Mutating a minibinder against a putative Bacillales lipoprotein

The target was a putative lipoprotein from Bacillales, possibly a single domain of it.

Target sequence: MEVEEHYINVQKRIGDEAYYEDINVITDREQVQKVKQIINKIEWKIGVKLKMDRPADYRFTFQYTNPEVKEHERLYEIWLNPYKDRLQLIIDSESKYAIADKINSAELFEILTGEKLSDQ

Starting minibinder sequence: QAIINSNYSEKILKKFPLEVLQKYFDLSLKKVEEEYNEAKKEKEENGEEEEDEIELELFPYKEVEKLRKKLLQ

The predicted pose of the binder on its target:
Amino acid sequence: MEVEEHYINVQKRIGDEAYYEDINVITDREQVQKVKQIINKIEWKIGVKLKMDRPADYRFTFQYTNPEVKEHERLYEIWLNPYKDRLQLIIDSESKYAIADKINSAELFEILTGEKLSDQ
Amino acid sequence: QAIINSNYSEKILKKFPLEVLQKYFDLSLKKVEEEYNEAKKEKEENGEEEEDEIELELFPYKEVEKLRKKLLQ
Repeated sequence: MEVEEHYINVQKRIGDEAYYEDINVITDREQVQKVKQIINKIEWKIGVKLKMDRPADYRFTFQYTNPEVKEHERLYEIWLNPYKDRLQLIIDSESKYAIADKINSAELFEILTGEKLSDQ
Repeated sequence: QAIINSNYSEKILKKFPLEVLQKYFDLSLKKVEEEYNEAKKEKEENGEEEEDEIELELFPYKEVEKLRKKLLQ
């Protein structure tokens, strides 16, 4: 297995349908590692298909910087809760669901979007 | 089952929407947690490793928000 650096592509939903706009590309190694750390420490429920009432508010993927390395991307889907202080995450292809606490939610959101969750 | 119909004053209805949305969201999460734990416990007791995934529905708070906006007009 080749060991390659990742970058993160981030998309935001446009309107009420499943249409997405690319809003950020995260190439900073330290920021990419922080996202991986958050993803690894949140508690995922496994074997769960959660029906959401709308398409994800945001989506992101890890991609290799080396274009010769190909793998099926794991799509992370994100919804904000009503107070907009916590993020729900789903990996549909793996039937995984998690809700991050307020601290991880704020940090993850700011890295992914460049905006503070508290300003939403 | 939104609890939007009532003899509430306008002041209560104006406070109602976000707090109610969050409360329904929290209740939905609690139900998801309970159903998840119940299903996991049943698999362990039965000794089965089924492919069947637990399908759960989170409260449709976006639809409740639309109704809230109508009530506030």

All structures and binding effects described here were computed, and only experiments could confirm them.

The first design, L29V/Y36H/E57S, had reduced predicted binding compared with the starting sequence, which served as the reference. In the binder's second helix, L29 had rested on target I99, while Y36 lay against target K45 and V48 and hydrogen-bonded to the backbone of I46. Binder E57, in the following loop, had touched target K51. Every replacement was smaller and may have left a gap, but the mutant could not be placed reliably on the target, and no single mutation could be blamed.

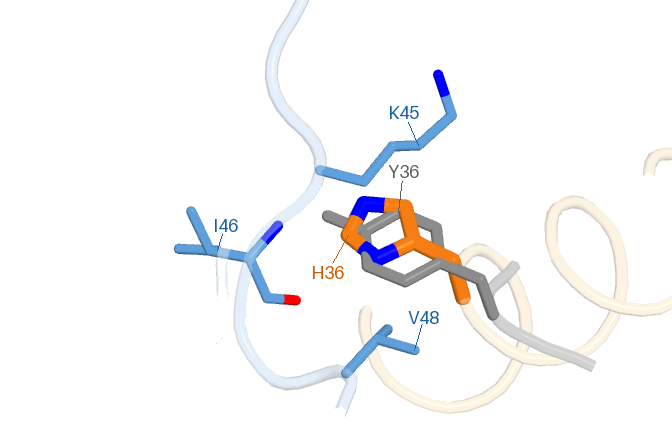
Y36H beside target K45, I46 and V48, with the old side chain gray, the new one orange and target residues blue, as in all the close-ups. In every panel, a dashed line is a polar contact in that particular model; the text follows the consensus of the predictions, so the two can differ.

With L21W/I54W/E55W, predicted binding fell sharply. Binder L21, in the second helix, had contacted target P82. In the binder's loop, I54 had formed backbone hydrogen bonds with target G47 and K49, and E55 had only grazed K49. No dependable binding mode emerged, perhaps because the bulky tryptophans crowded the interface or disturbed the loop.

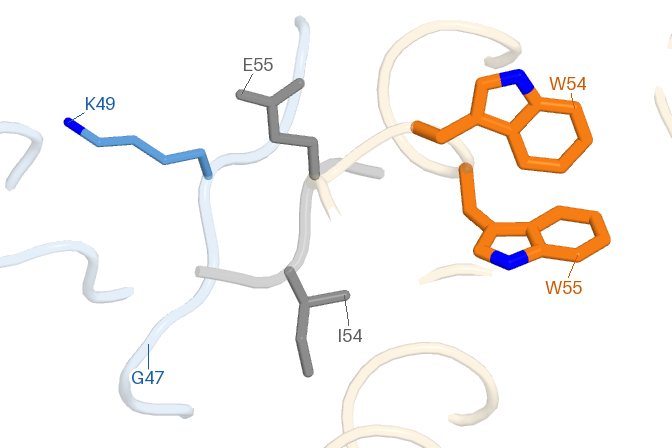
I54W and E55W, laid onto the earlier design's pose, with target G47 and K49.

L21I left predicted binding essentially unchanged, and the reference was kept. Isoleucine met target P82 just as leucine had. The two side chains share their size and nonpolar character, so this contact with the proline ring apparently tolerated a shift in branching.

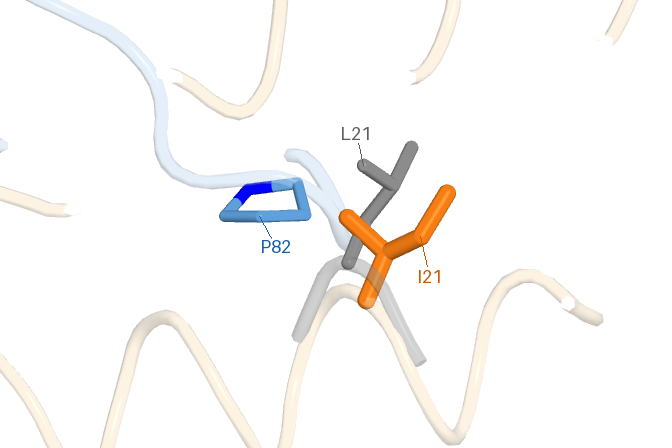
L21I next to target P82.

L21K/L29F/E63R greatly reduced predicted binding. It put a charge where binder L21 had met target P82, and a rigid ring where L29 had met target I99. It also reversed the charge of binder E63, a third-helix residue that only brushed target D53. The complex was too uncertain to read new contacts from, though either change to the nonpolar contacts could have been costly.

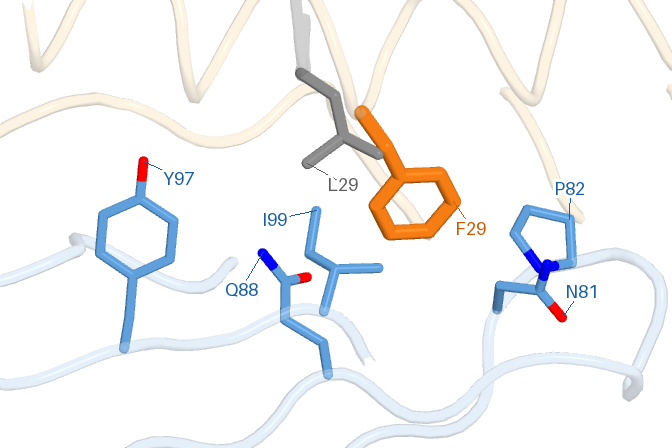
L29F with target N81, P82, Q88, Y97 and I99.

The single mutation F25E reduced predicted binding. From the binder's second helix, F25 had reached target N81, P82, Q88 and I99, bridging a loop and the neighboring strands. The glutamate version had no well-defined position on the target. A likely reason was that a broad nonpolar ring had been exchanged for a carboxylate, which is expensive to remove from water.

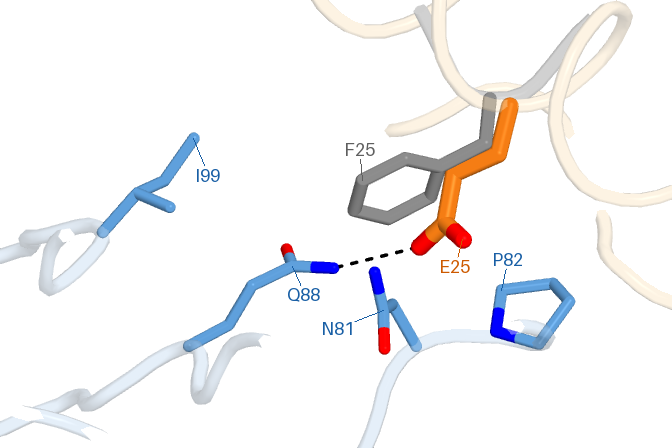
F25E among target N81, P82, Q88 and I99.

Predicted binding was also reduced by L29F alone, and the binder's placement was again uncertain. Phenylalanine is hydrophobic like leucine, but longer, flatter and less adaptable. The contact with target I99 therefore seemed to depend on shape as well as hydrophobicity.

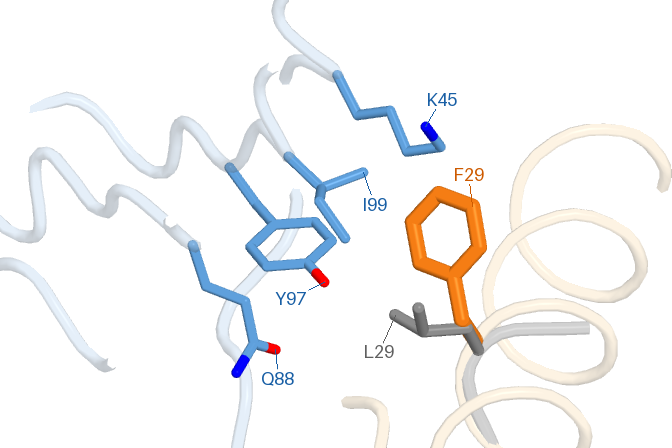
L29F with target K45, Q88, Y97 and I99.

E53M/E57L/Y61I brought a large reduction in predicted binding. Binder E53, in the loop, had lain against target K49 and S95 and hydrogen-bonded to S95, while E57 had touched target K51. Binder Y61, at the start of the third helix, had contacted target R54 and P82, with hydrogen bonds to R54 and the L80 backbone, and its own backbone had bonded to target D53. The new side chains could not make such hydrogen bonds, but with no trustworthy model of the complex, the cause remained open.

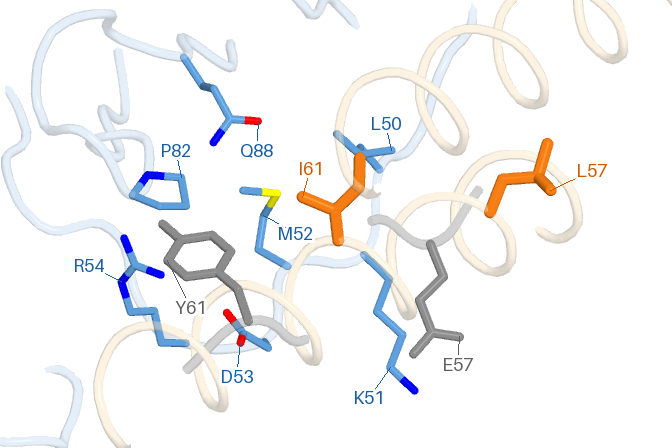
Y61I and E57L, laid onto the earlier design's pose, with target L50, K51, M52, D53, R54, P82 and Q88.

For L18F, predicted binding was strongly reduced. Binder L18, in the second helix, had nestled against target P82 and Y83. Although aromatic rings often pair well with proline and tyrosine, this mutant found no convincing fit. The leucine may already have filled the available space.

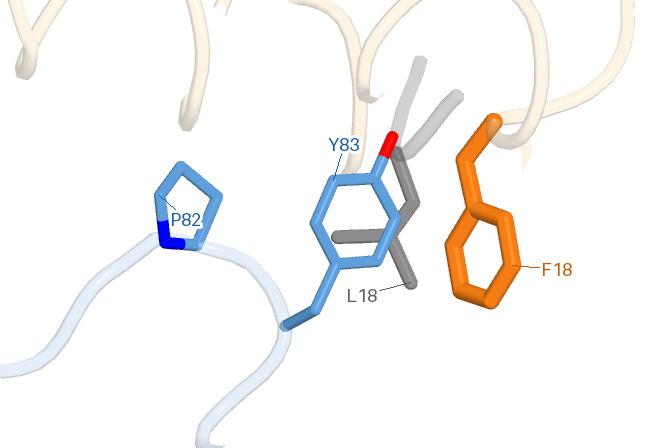
L18F beside target P82 and Y83.

I54W by itself reduced predicted binding by a wide margin and left the binding mode unresolved. Binder I54 had held target G47 and K49 through backbone hydrogen bonds, which tryptophan can in principle also make. Such pairing requires the chains to approach closely, however, and the large indole may have prevented that. This mutation alone was enough to give a loss like that of the triple tryptophan design.

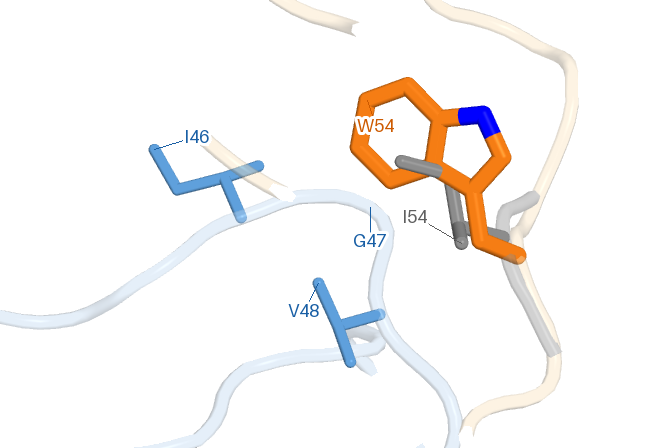
I54W near target I46, G47 and V48.

Under E53P/E55D/Y61F, predicted binding stayed about the same, so the reference did not change. Binder P53 still touched target K49 but lost the contact and hydrogen bond with S95, and D55 grazed K49 as E55 had. Binder F61, lacking the tyrosine hydroxyl, gave up the hydrogen bonds to target R54 and L80 and the contact with P82. Its ring lay against target M52, D53, R54 and W79, and its backbone bond to D53 survived. The lost hydrogen bonds thus appeared dispensable, although the new ring contacts may have compensated for them.

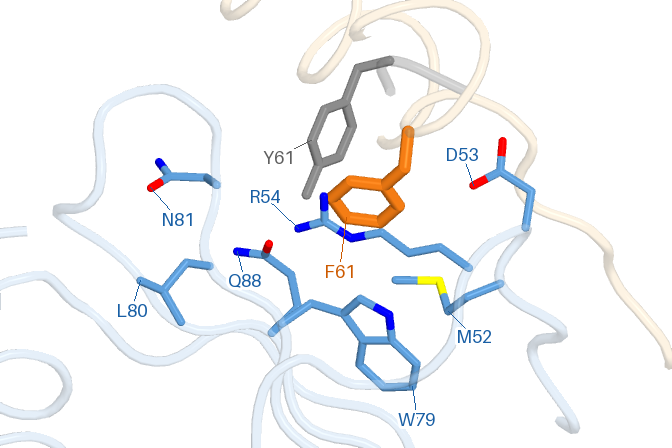
Y61F with target M52, D53, R54, W79, L80, N81 and Q88.

Y36V caused a steep drop in predicted binding, and the binder could no longer be positioned with confidence. Valine was probably too short to cover target K45 and V48, and it had no hydroxyl to offer the backbone of I46. Its beta branching is also somewhat unfavorable in a helix. Both replacements tried at binder position 36 had shortened the side chain, which suggested that tyrosine's reach mattered.

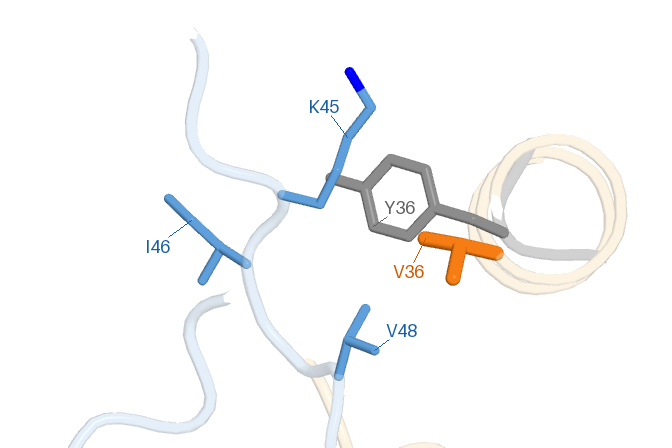
Y36V with target K45, I46 and V48.

E55W on its own lowered predicted binding and gave no reliable arrangement of the two proteins. Binder E55 had made only glancing contact with target K49, so the contacts did not explain the loss. Since aspartate had been tolerated here alongside other mutations, the loop may have preferred a small or acidic residue near that lysine.

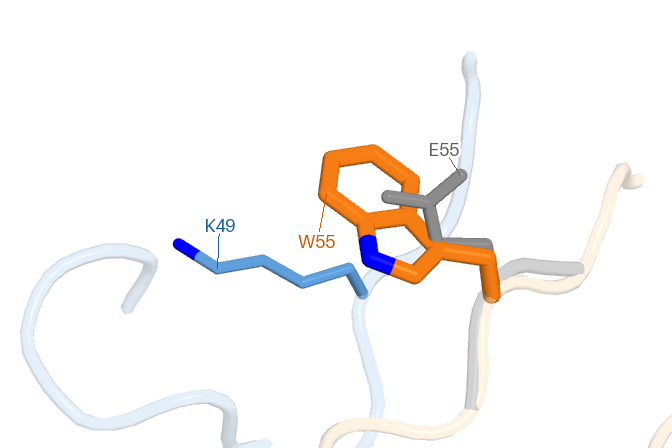
E55W beside target K49.

Predicted binding was much reduced with E57L alone. Binder E57 had lain against target K51, and the leucine mutant gave no clear complex to compare. That contact was no salt bridge, and it did not readily explain so large an effect; leucine may instead have altered the loop's preferred shape. The result showed that the earlier E53M/E57L/Y61I loss need not have come from the other two mutations.

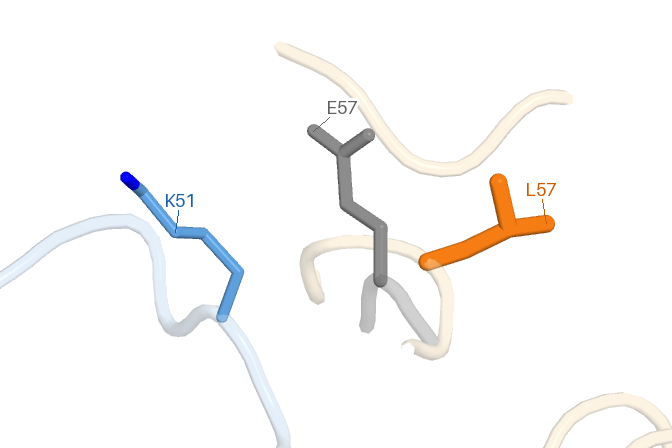
E57L beside target K51.

L56H reduced predicted binding too. Binder L56 had set its side chain on target V48 while its backbone hydrogen-bonded to K49 and K51. The mutant's placement was uncertain, but a polar imidazole was plausibly a poorer partner for valine, and losing that nonpolar support could have loosened the backbone pairing.

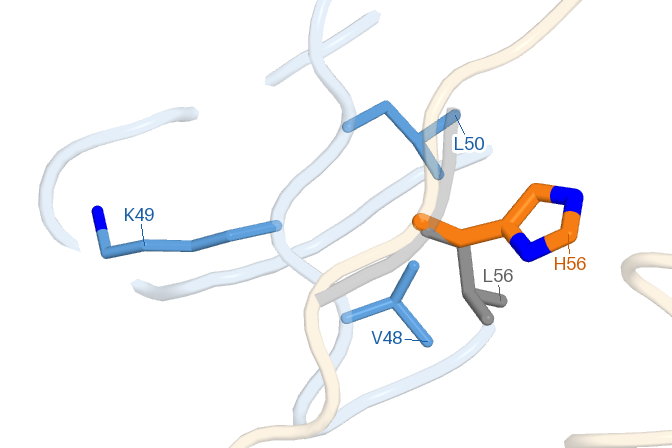
L56H with target V48, K49 and L50.

With S9E/Y61W/E65D, predicted binding was greatly improved, and this design became the reference. Binder W61 kept the backbone hydrogen bond to target D53 and lay against R54, N81 and P82, without the tyrosine's side-chain hydrogen bonds. Neither binder position 9, in the first helix, nor position 65, in the third, made steady target contact before or after. Elsewhere, the backbone of binder E63 gained a hydrogen bond to target D53, and binder K66 formed a salt bridge with target D16. The broader indole may have helped seat the third helix, but the three mutations were not separated, so the gain belonged to the set.

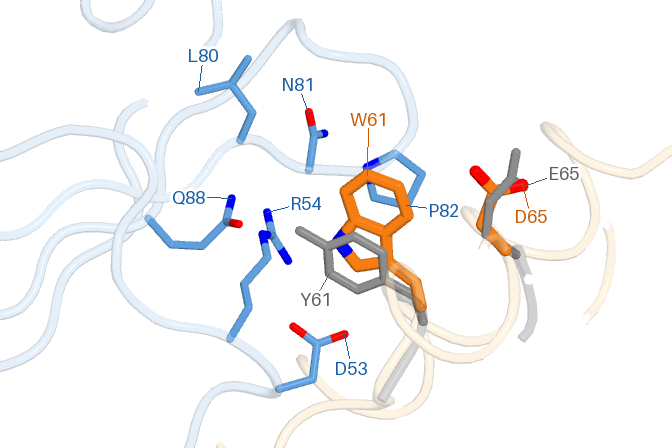
Y61W and E65D with target D53, R54, L80, N81, P82 and Q88.

Adding E57P to that reference improved predicted binding further, and it was carried forward as well. Where the glutamate had rested on target K51, proline only skimmed L50 and K51. The surrounding contacts shifted: binder I54 gained target V48, L56 gained L50, and F25 regained I99. Meanwhile, binder L56 lost its backbone hydrogen bond to target K51, and L58 moved off L50 and M52. Proline restricts backbone rotation, so it may have held the loop in a shape that suited the target. That would also fit the loss with leucine, which likewise removed the charge but imposed no such restraint.

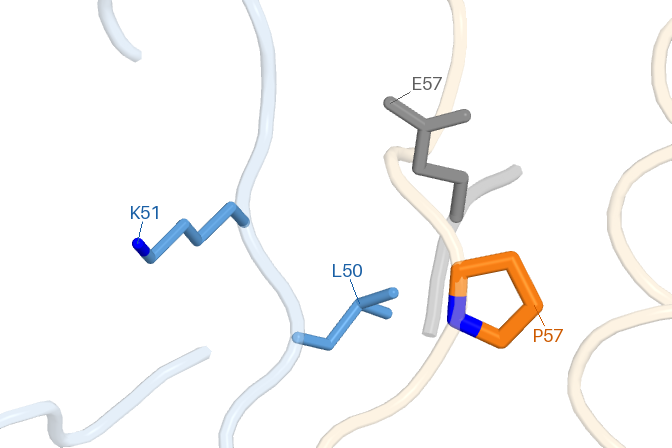
E57P near target L50 and K51.

Against this new reference, I54V/L58G/V64L reduced predicted binding and was not kept. Binder V54 retained the backbone bonds to target G47 and K49 but no longer reached V48. Binder L58 had contacted target K51 and D53, whereas glycine only brushed L50 and K51. In the third helix, binder position 64 stayed at the fringe of target P82. Binder Q22 gained a hydrogen bond to target N81, but L18 lost P82, L56 lost L50, and F59 lost its backbone bond to D53. Smaller side chains and a flexible glycine may together have slackened the loop, though their separate effects were unknown.

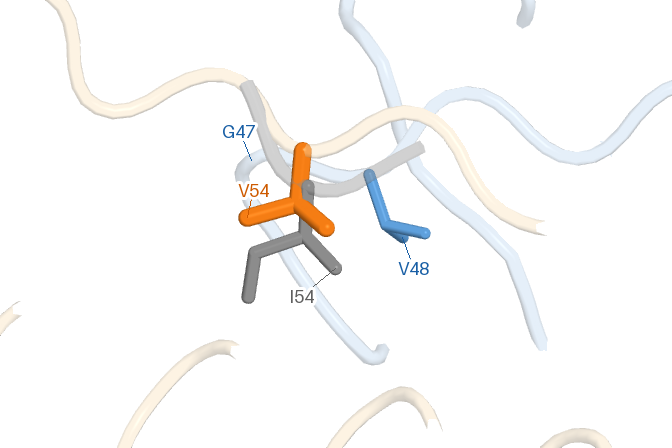
I54V with target G47 and V48.

The best design overall was therefore S9E/E57P/Y61W/E65D, with greatly improved predicted binding over the start and a confidently modelled interface.

Final minibinder sequence: QAIINSNYEEKILKKFPLEVLQKYFDLSLKKVEEEYNEAKKEKEENGEEEEDEIELPLFPWKEVDKLRKKLLQ

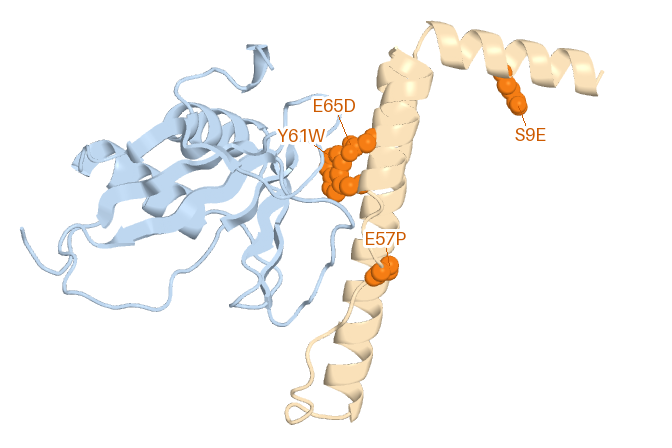
The whole final complex, with the target pale blue, the binder pale orange and the side chains that differ from the start as orange spheres.

The predictions favored a second helix with closely fitted hydrophobic side chains. Binder L18 and an aliphatic residue at 21 met the target's P82 and Y83 loop, with Q22 bonding to the Y83 backbone. Binder F25 spanned target P82 and I99, L29 covered Y97 and I99, and V32 met L50. Binder Y36 supplied a long aromatic side chain over target K45 and V48, next to a salt bridge from binder E33 to K45.

Along target G47 to D53, the predictions favored a binder loop that paired backbone to backbone through I54, L56 and F59. Nonpolar side chains there covered target V48, L50 and M52, and proline was the preferred residue at binder position 57. Position 61 appeared to suit an aromatic ring. In the final model, binder W61 lay against target M52, R54, W79 and L80 and hydrogen-bonded to Q88, while binder D65 formed a salt bridge with R54.

The changes disfavored on their own were phenylalanine at binder positions 18 or 29, glutamate at 25, valine at 36, tryptophan at 54 or 55, histidine at 56 and leucine at 57. Trimming the loop side chains at 54 and 58 was also disfavored, though only tested in combination. Extra bulk was generally a poor bet, with position 61 the one place where the best design had a larger ring.